Student: What surface of the target does this nanobody cover?

Tutor: It lies across a set of beta strands, along with nearby loops and part of a helix, on a MORN repeat variant from Gammaproteobacteria. None of these binders has been made or assayed, so every structure and outcome is a prediction.

Student: Here is the target sequence: MRAILFWLVLLGCSSTVHGADYLRDKSEVRSLLEGQILQGTYLRTGSAYTLEFAEDGTLRNSSGAEGRWWVNDQGQYCREWLSGRLKGNKACLDLMAEDDGGIAIYSRGKRVAEGLLTGSR

And here is the starting nanobody: EVQLAESGGGLVEPGGSLRLSCAASGRSISEYVMGWGRQAPGKQRELVATISRRGRTEYVDSVKGRFTISRDNAKNTVYLQMNSLKPEDTAVYYCNALPIPLSASGKTSWGQGTQVTVSS

Folding the sequences together gives this model.
């Protein structure tokens, strides 16, 4: 008697097939960002930036501002600046992973920034 | 696992140019976001430039307009063209690679570095 291996293929309800959709899984987004640097561009100004996502939840930008980052239950990247020009500013932002390796950041449906991840050290 | 070997560093006068190469082996660079970082004496390593699978680029402000990152997937090689070099560009330059898609093992691989010295 030969055992037939059936691979369960999850359809429709649980799969996100391409980078057109926002990331929604809290643990997936956390794993994507922690220990990484996002090197990118603000779309309104064309200005370069970096965001360093420390594993302990510390956030640092290229201007030397420090803050906190976390991922909420909707899979949004959340942050609060604790120093710098935007001290006290808190927001949760949607992320889109693009198939070329890019990350786009959306605020209330508007693409506001984009970049590429790399390791911090 | 991808392995990275940098070359093309050397001694150059201010205002000069160099082209760095990063030869990859073990894996195709088409599977990676590629980049360059640098480490000056007594400083932490900093990012310089990154390039996506399809050639979208990002630069830090200090090199924007002077440095150009490019990739040649057929040669499995990434380049950094450095123009208008300044003494503050003196550093060991490292190639790096981050896997696509997203969270696989998620870790950046780094090469061994190549020295660039801009004499004052």
């Amino acid at each position: 008697m030969r055992a037939i291996l059936f691979w369960l293929v999850l359809l429709g309800c649980s799969s996100t097939v391409h980078g057109a959709d926002y990331l929604r899984d809290k643990s997936e987004v956390r794993s994507l960002l922690e220990g990484q640097i996002l090197q990118g561009t603000y779309l309104r100004t064309g200005s370069a930036y970096t965001l360093e996502f420390a594993e302990d939840g510390t956030l640092r930008n290229s201007s030397g501002a420090e803050g906190r980052w976390w991922v909420n239950d909707q899979g949004q990247y959340c942050r609060e600046w604790l120093s710098g020009r935007l001290k006290g500013n808190k927001a949760c932002l949607d992320l889109m992973a693009e198939d070329d390796g890019g990350i786009a950041i959306y605020s209330r449906g508007k693409r506001v920034a984009e970049g590429l991840l790399t390791g911090s050290r | 696992e991808v392995q990275l070997a940098e070359s093309g560093g050397g001694l150059v006068e201010p205002g000069g140019s160099l082209r760095l190469s990063c030869a990859a082996s073990g894996r195709s660079i088409s599977e990676y976001v590629m980049g360059w970082g640098r480490q000056a004496p007594g400083k932490q390593r900093e990012l310089v430039a990154t390039i996506s699978r399809r050639g979208r680029t990002e630069y830090v402000d200090s090199v924007k307009g002077r440095f150009t990152i490019s990739r040649d997937n057929a040669k499995n090689t990434v380049y950094l063209q450095m123009n208008s070099l300044k003494p503050e560009d003196t550093a060991v330059y490292y190639c790096n690679a981050l896997p696509i898609p997203l969270s696989a093992s998620g870790k950046t691989s780094w090469g061994q570095g190549t020295q660039v010295t801009v004499s004052s």

Both are numbered sequentially, without an antibody numbering scheme. Each mutant builds on the best design so far, the incumbent. What does R54A/L98Y do?

Tutor: It is far less likely to bind, by the model. In the starting binder, R54 in CDR2 forms a salt bridge with target D99 and rests against D100, while L98 in CDR3 meets target L117. The mutant cannot be placed reliably, so its contacts offer no explanation and neither swap can be singled out.

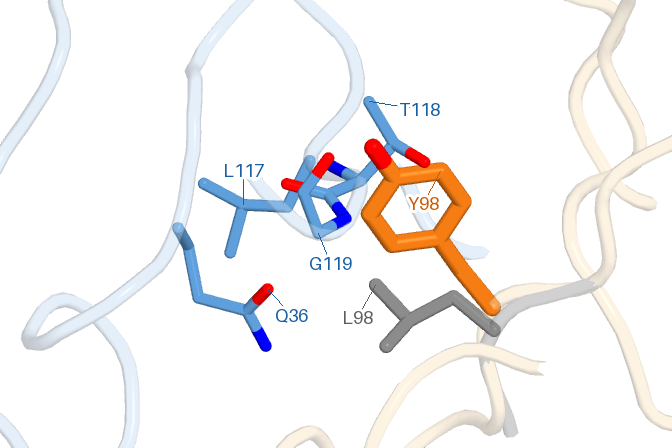
L98Y, overlaid on the earlier pose, with the old side chain gray, the new one orange, and target Q36, L117, T118 and G119 blue. Throughout, dashed lines are the polar contacts of just the one model drawn; the text follows the consensus of the predictions, so the two can differ.

Student: What about E58F in CDR2?

Tutor: That is a better predicted binder and becomes the incumbent. The glutamate hydrogen-bonds to target T41 but sits near another negative charge, target E114. Phenylalanine gives up that bond and spreads over target Q39, G40, T41, E114, G115 and L116. It probably relieves the repulsion, and a flat ring suits the backbone that glycines leave exposed.

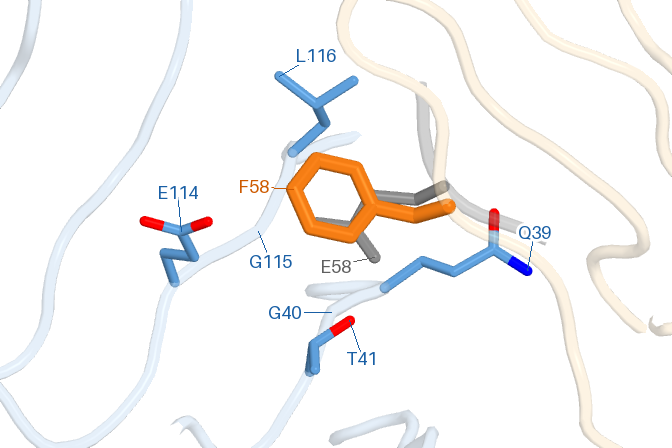
E58F beside target Q39, G40, T41, E114, G115 and L116.

Student: And V33I in CDR1?

Tutor: Predicted binding is about level, so valine stays. Both side chains lie against target G101 and L116. Some CDR3 contacts shift, but the extra carbon finds no new partner.

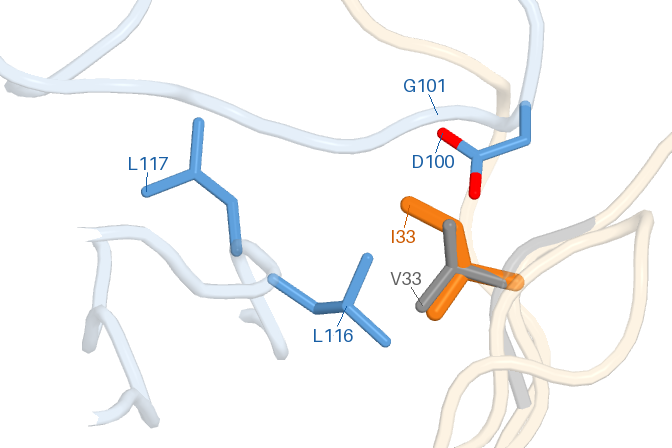
V33I near target D100, G101, L116 and L117.

Student: How does R56T in CDR2 fare?

Tutor: It underperforms in silico. The long, positive arginine forms salt bridges with target E98, D100 and E114, despite target R111 nearby. Threonine only grazes target D100 and L116. Binder R54 gains a salt bridge to target D100, but that apparently cannot replace a charge reaching into the acidic cluster.

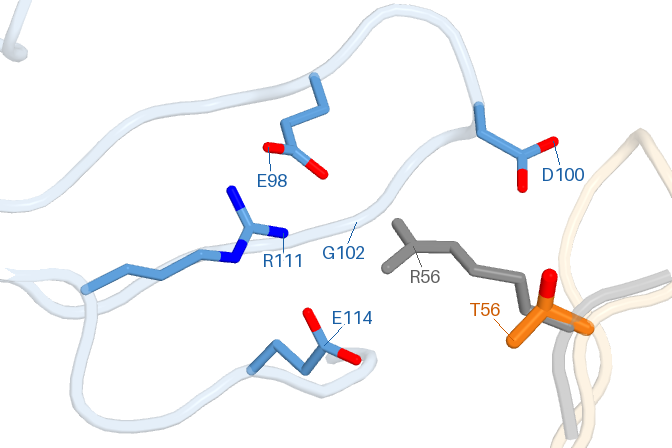
R56T among target E98, D100, R111 and E114.

Student: What happens with R56P/L98G?

Tutor: The pair is expected to reduce affinity sharply. Proline loses the arginine's salt bridges, and glycine hardly reaches target L117, where leucine rests. Binder T108 also loses its hydrogen bond to the backbone of target G119. Rigid proline and flexible glycine could each disturb the binder's shape, but their effects cannot be separated here.

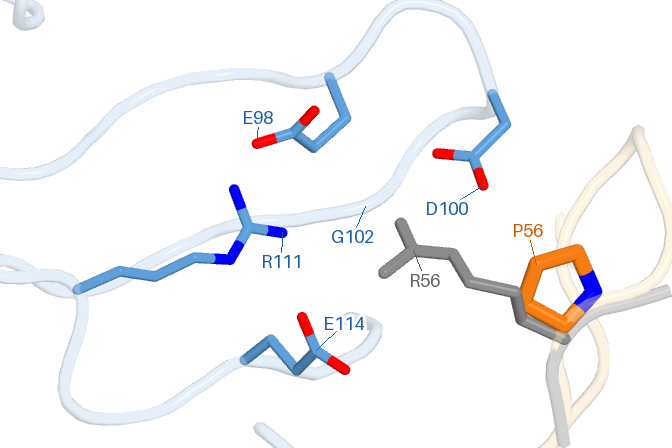
R56P with target E98, D100, R111 and E114.

Student: And R53K/L98N?

Tutor: This mutant outperforms the incumbent in silico, so both swaps join F58. In CDR2, lysine keeps the backbone-to-backbone hydrogen bond with target D100, though it loses arginine's bond to the backbone of target D99. Asparagine trades leucine's contact with target L117 for one with T118, and hydrogen-bonds to the backbone of target G119. That polar attachment may explain the gain, but the credit belongs to the pair.

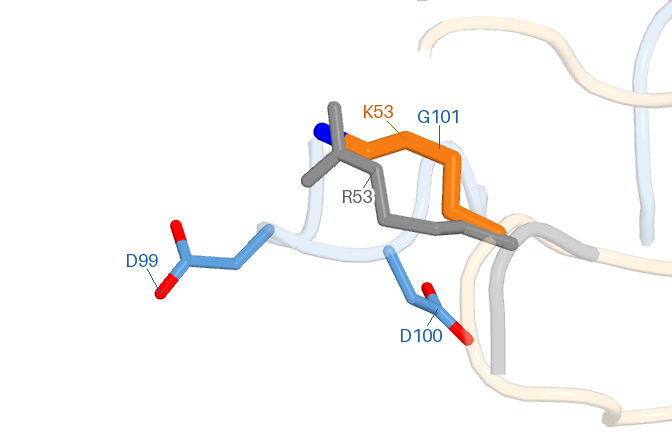
R53K next to target D99, D100 and G101.

Student: What if F58E now restores the glutamate?

Tutor: The result is a poorer predicted binder, and F58 stays. Glutamate recovers the hydrogen bond to target T41 but loses the ring's contacts with target E114 and G115. Binder R56 also loses its salt bridge to target E98. In both backgrounds, broad coverage by the ring seems worth more than that hydrogen bond.

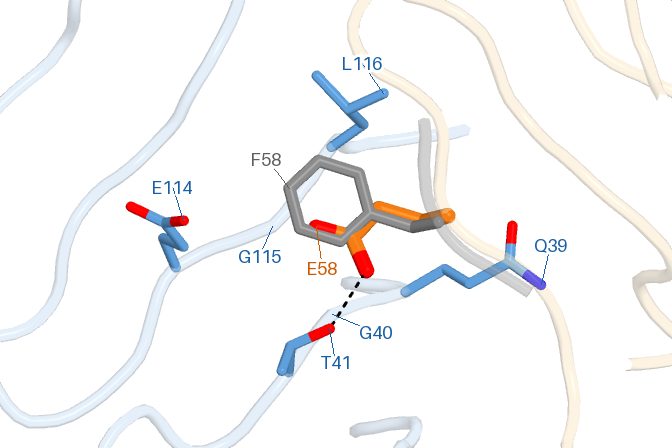
F58E against target Q39, G40, T41, E114, G115 and L116.

Student: What does K53N do?

Tutor: It leaves expected affinity about the same and is not kept. Asparagine still leans on target D100, without the backbone hydrogen bond, while binder N98 gains bonds to target Q36 and the backbone of L117. A positive charge at binder position 53 seems dispensable, even beside an acidic loop.

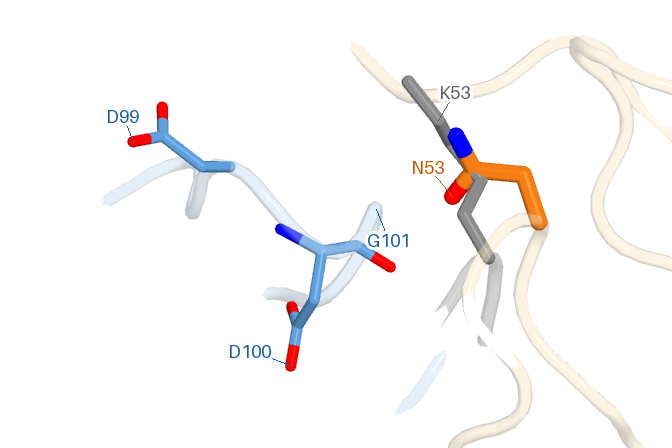
K53N alongside target D99, D100 and G101.

Student: And Y59F in CDR2?

Tutor: The model finds little to choose between them, so tyrosine remains. Either ring only brushes target Q39 and A48, which suggests that the hydroxyl has little to do at the interface.

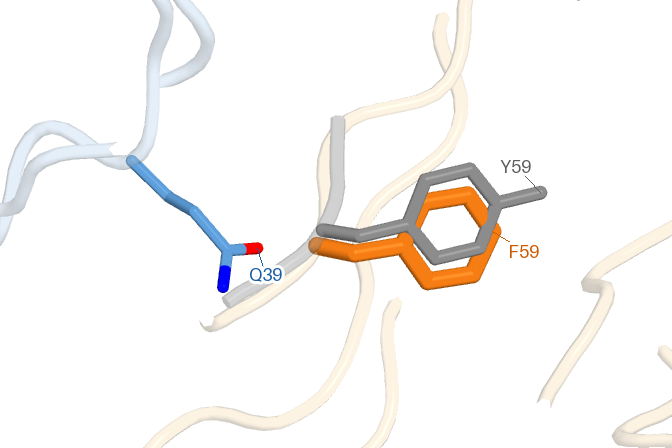
Y59F near target Q39.

Student: How about R54K?

Tutor: It is about as likely to bind, by the model, and the incumbent stands. In this background, arginine lies against target D99 and D100. Lysine keeps the D100 contact and makes a salt bridge with D99. Either positive residue seems acceptable, and a new salt bridge need not improve a design.

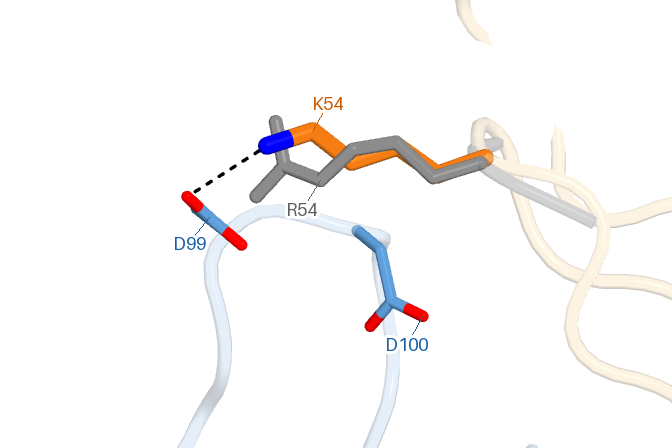
R54K facing target D99 and D100.

Student: What comes of F58I/N98M?

Tutor: A much poorer predicted binder. Branched isoleucine covers less than the ring, missing target T41 and E114. Methionine touches target Q36, L117, T118 and G119, but its side chain cannot donate asparagine's hydrogen bond. The backbones of binder V48 and T50 also lose their bonds to target Q39. Either swap could contribute.

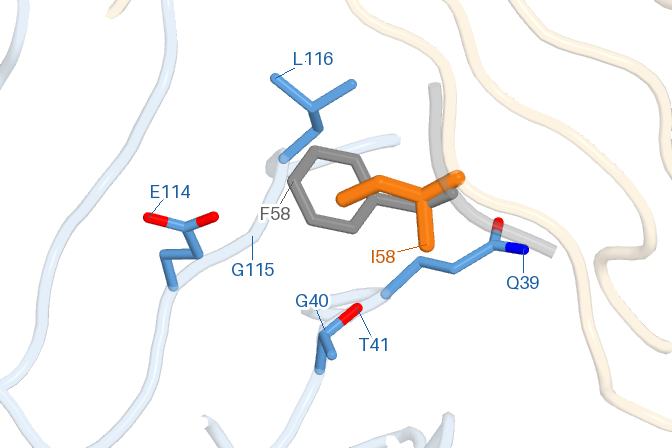
F58I over target Q39, G40, T41, E114, G115 and L116.

Student: And N98M alone?

Tutor: It is expected to reduce affinity, so asparagine stays. Methionine rests on target L117 and T118 without the bond to the G119 backbone, which supports the idea that a polar side chain suits this spot. The loss is smaller than with F58I/N98M, suggesting that isoleucine adds a cost in that pair.

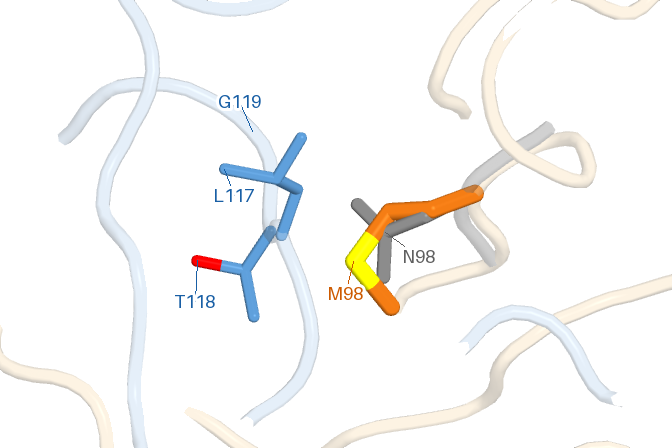
N98M beside target L117, T118 and G119.

Student: What about S52N/L102R?

Tutor: It underperforms badly in silico. In CDR2, asparagine keeps serine's hydrogen bond to target D100 and its contact with target L116, but neighboring binder K53 loses its backbone bond to D100. In CDR3, leucine sits against E28 and L32 of the target helix, whereas arginine finds no lasting partner, even with that glutamate available. The cause could be lost helix packing, a disturbed CDR2, or both.

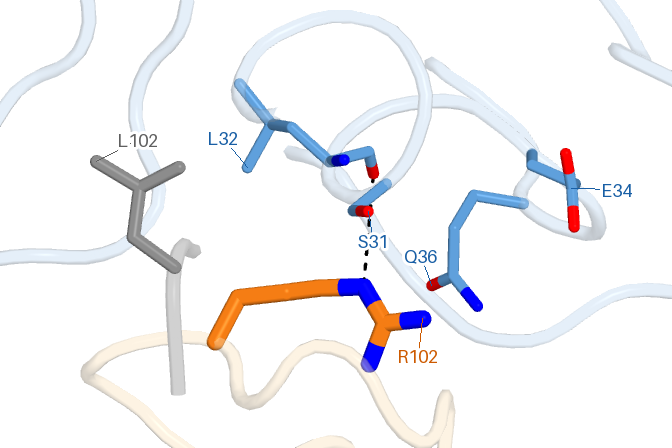
L102R, with the old binder overlaid on the new pose, near target S31, L32, E34 and Q36.

Student: How does T50Y in CDR2 turn out?

Tutor: By the model, binding becomes far less likely. Threonine hydrogen-bonds to target Q39 through both side chain and backbone, and touches target L116. Tyrosine loses all of that and meets target T118 instead. Binder framework residues L47 and V48 lose their hold on target Q39 too, so the ring is probably too bulky for this close-fitting spot.

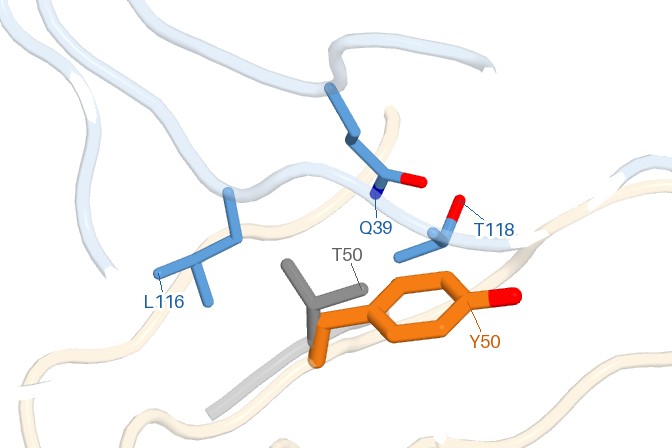
T50Y with target Q39, L116 and T118.

Student: And R56Y/N96S?

Tutor: Expected affinity falls steeply. Tyrosine only skims target D100 and L116, and the arginine's salt bridges are gone. In CDR3, position 96 scarcely reaches target T118 with either side chain, though nearby binder N98 trades its bond to target G119 for one to L117. Given R56T, the lost charge is a likely contributor, but N96S may matter too.

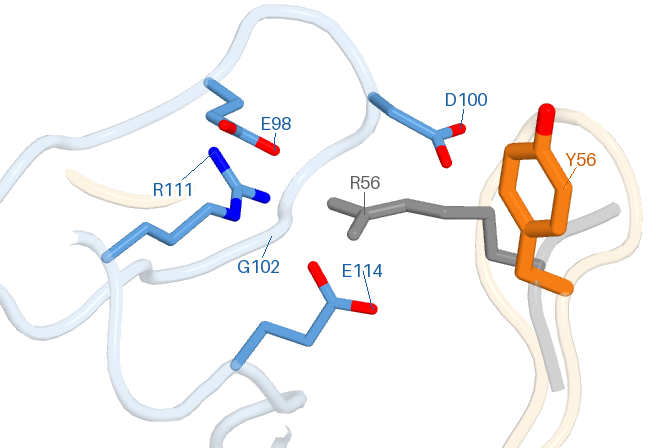
R56Y amid target E98, D100, R111 and E114.

Student: What does P101S in CDR3 do?

Tutor: It performs about equally in silico, and proline is retained. Proline nestles against target L32, G101 and I103, while serine makes no consistent contact. Binder N98 again changes hydrogen-bond partners, but the contacts do not clearly explain why the lost packing costs so little.

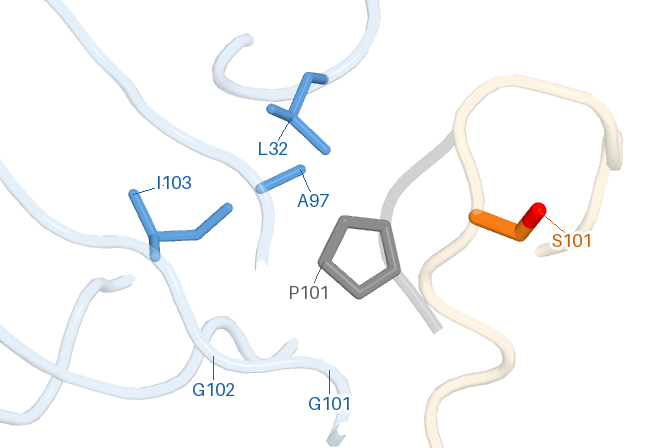
P101S near target L32, A97, G101, G102 and I103.

Student: Which design is best overall?

Tutor: The one carrying R53K/E58F/L98N, a far better predicted binder than the start, with a confidently modelled interface. Its sequence is: EVQLAESGGGLVEPGGSLRLSCAASGRSISEYVMGWGRQAPGKQRELVATISKRGRTFYVDSVKGRFTISRDNAKNTVYLQMNSLKPEDTAVYYCNANPIPLSASGKTSWGQGTQVTVSS

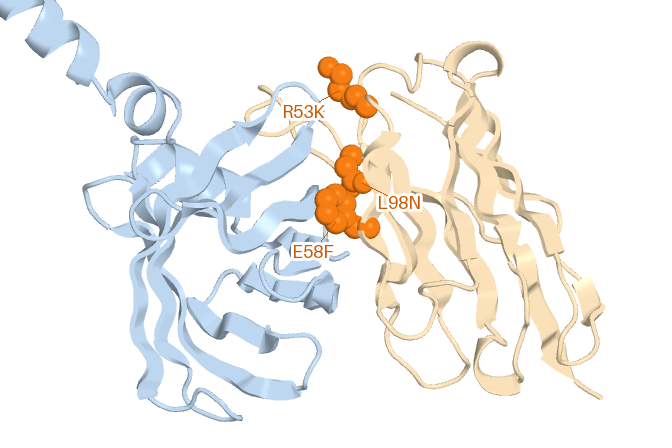
The final complex, with the target pale blue, the binder pale orange, and side chains that differ from the start as orange spheres.

Student: So what does this target want from a binder?

Tutor: The predictions favor an interface centered on CDR2. Binder position 58 prefers a flat phenylalanine ring over target G40 and G115. Position 56 prefers a long, positive arginine reaching target E98, D100 and E114, and position 50 a compact threonine that hydrogen-bonds to target Q39. In CDR3, they favor a polar asparagine at 98, near the backbone of target G119. Binder S52 and L102 are safest kept, although they are only changed together.

The model tolerates the single swaps at binder positions 33, 53, 54, 59 and 101 without clear gain. It argues against glutamate and probably isoleucine at 58, an uncharged residue at 56, a bulky ring at 50, and trading the amide at 98 for nonpolar methionine.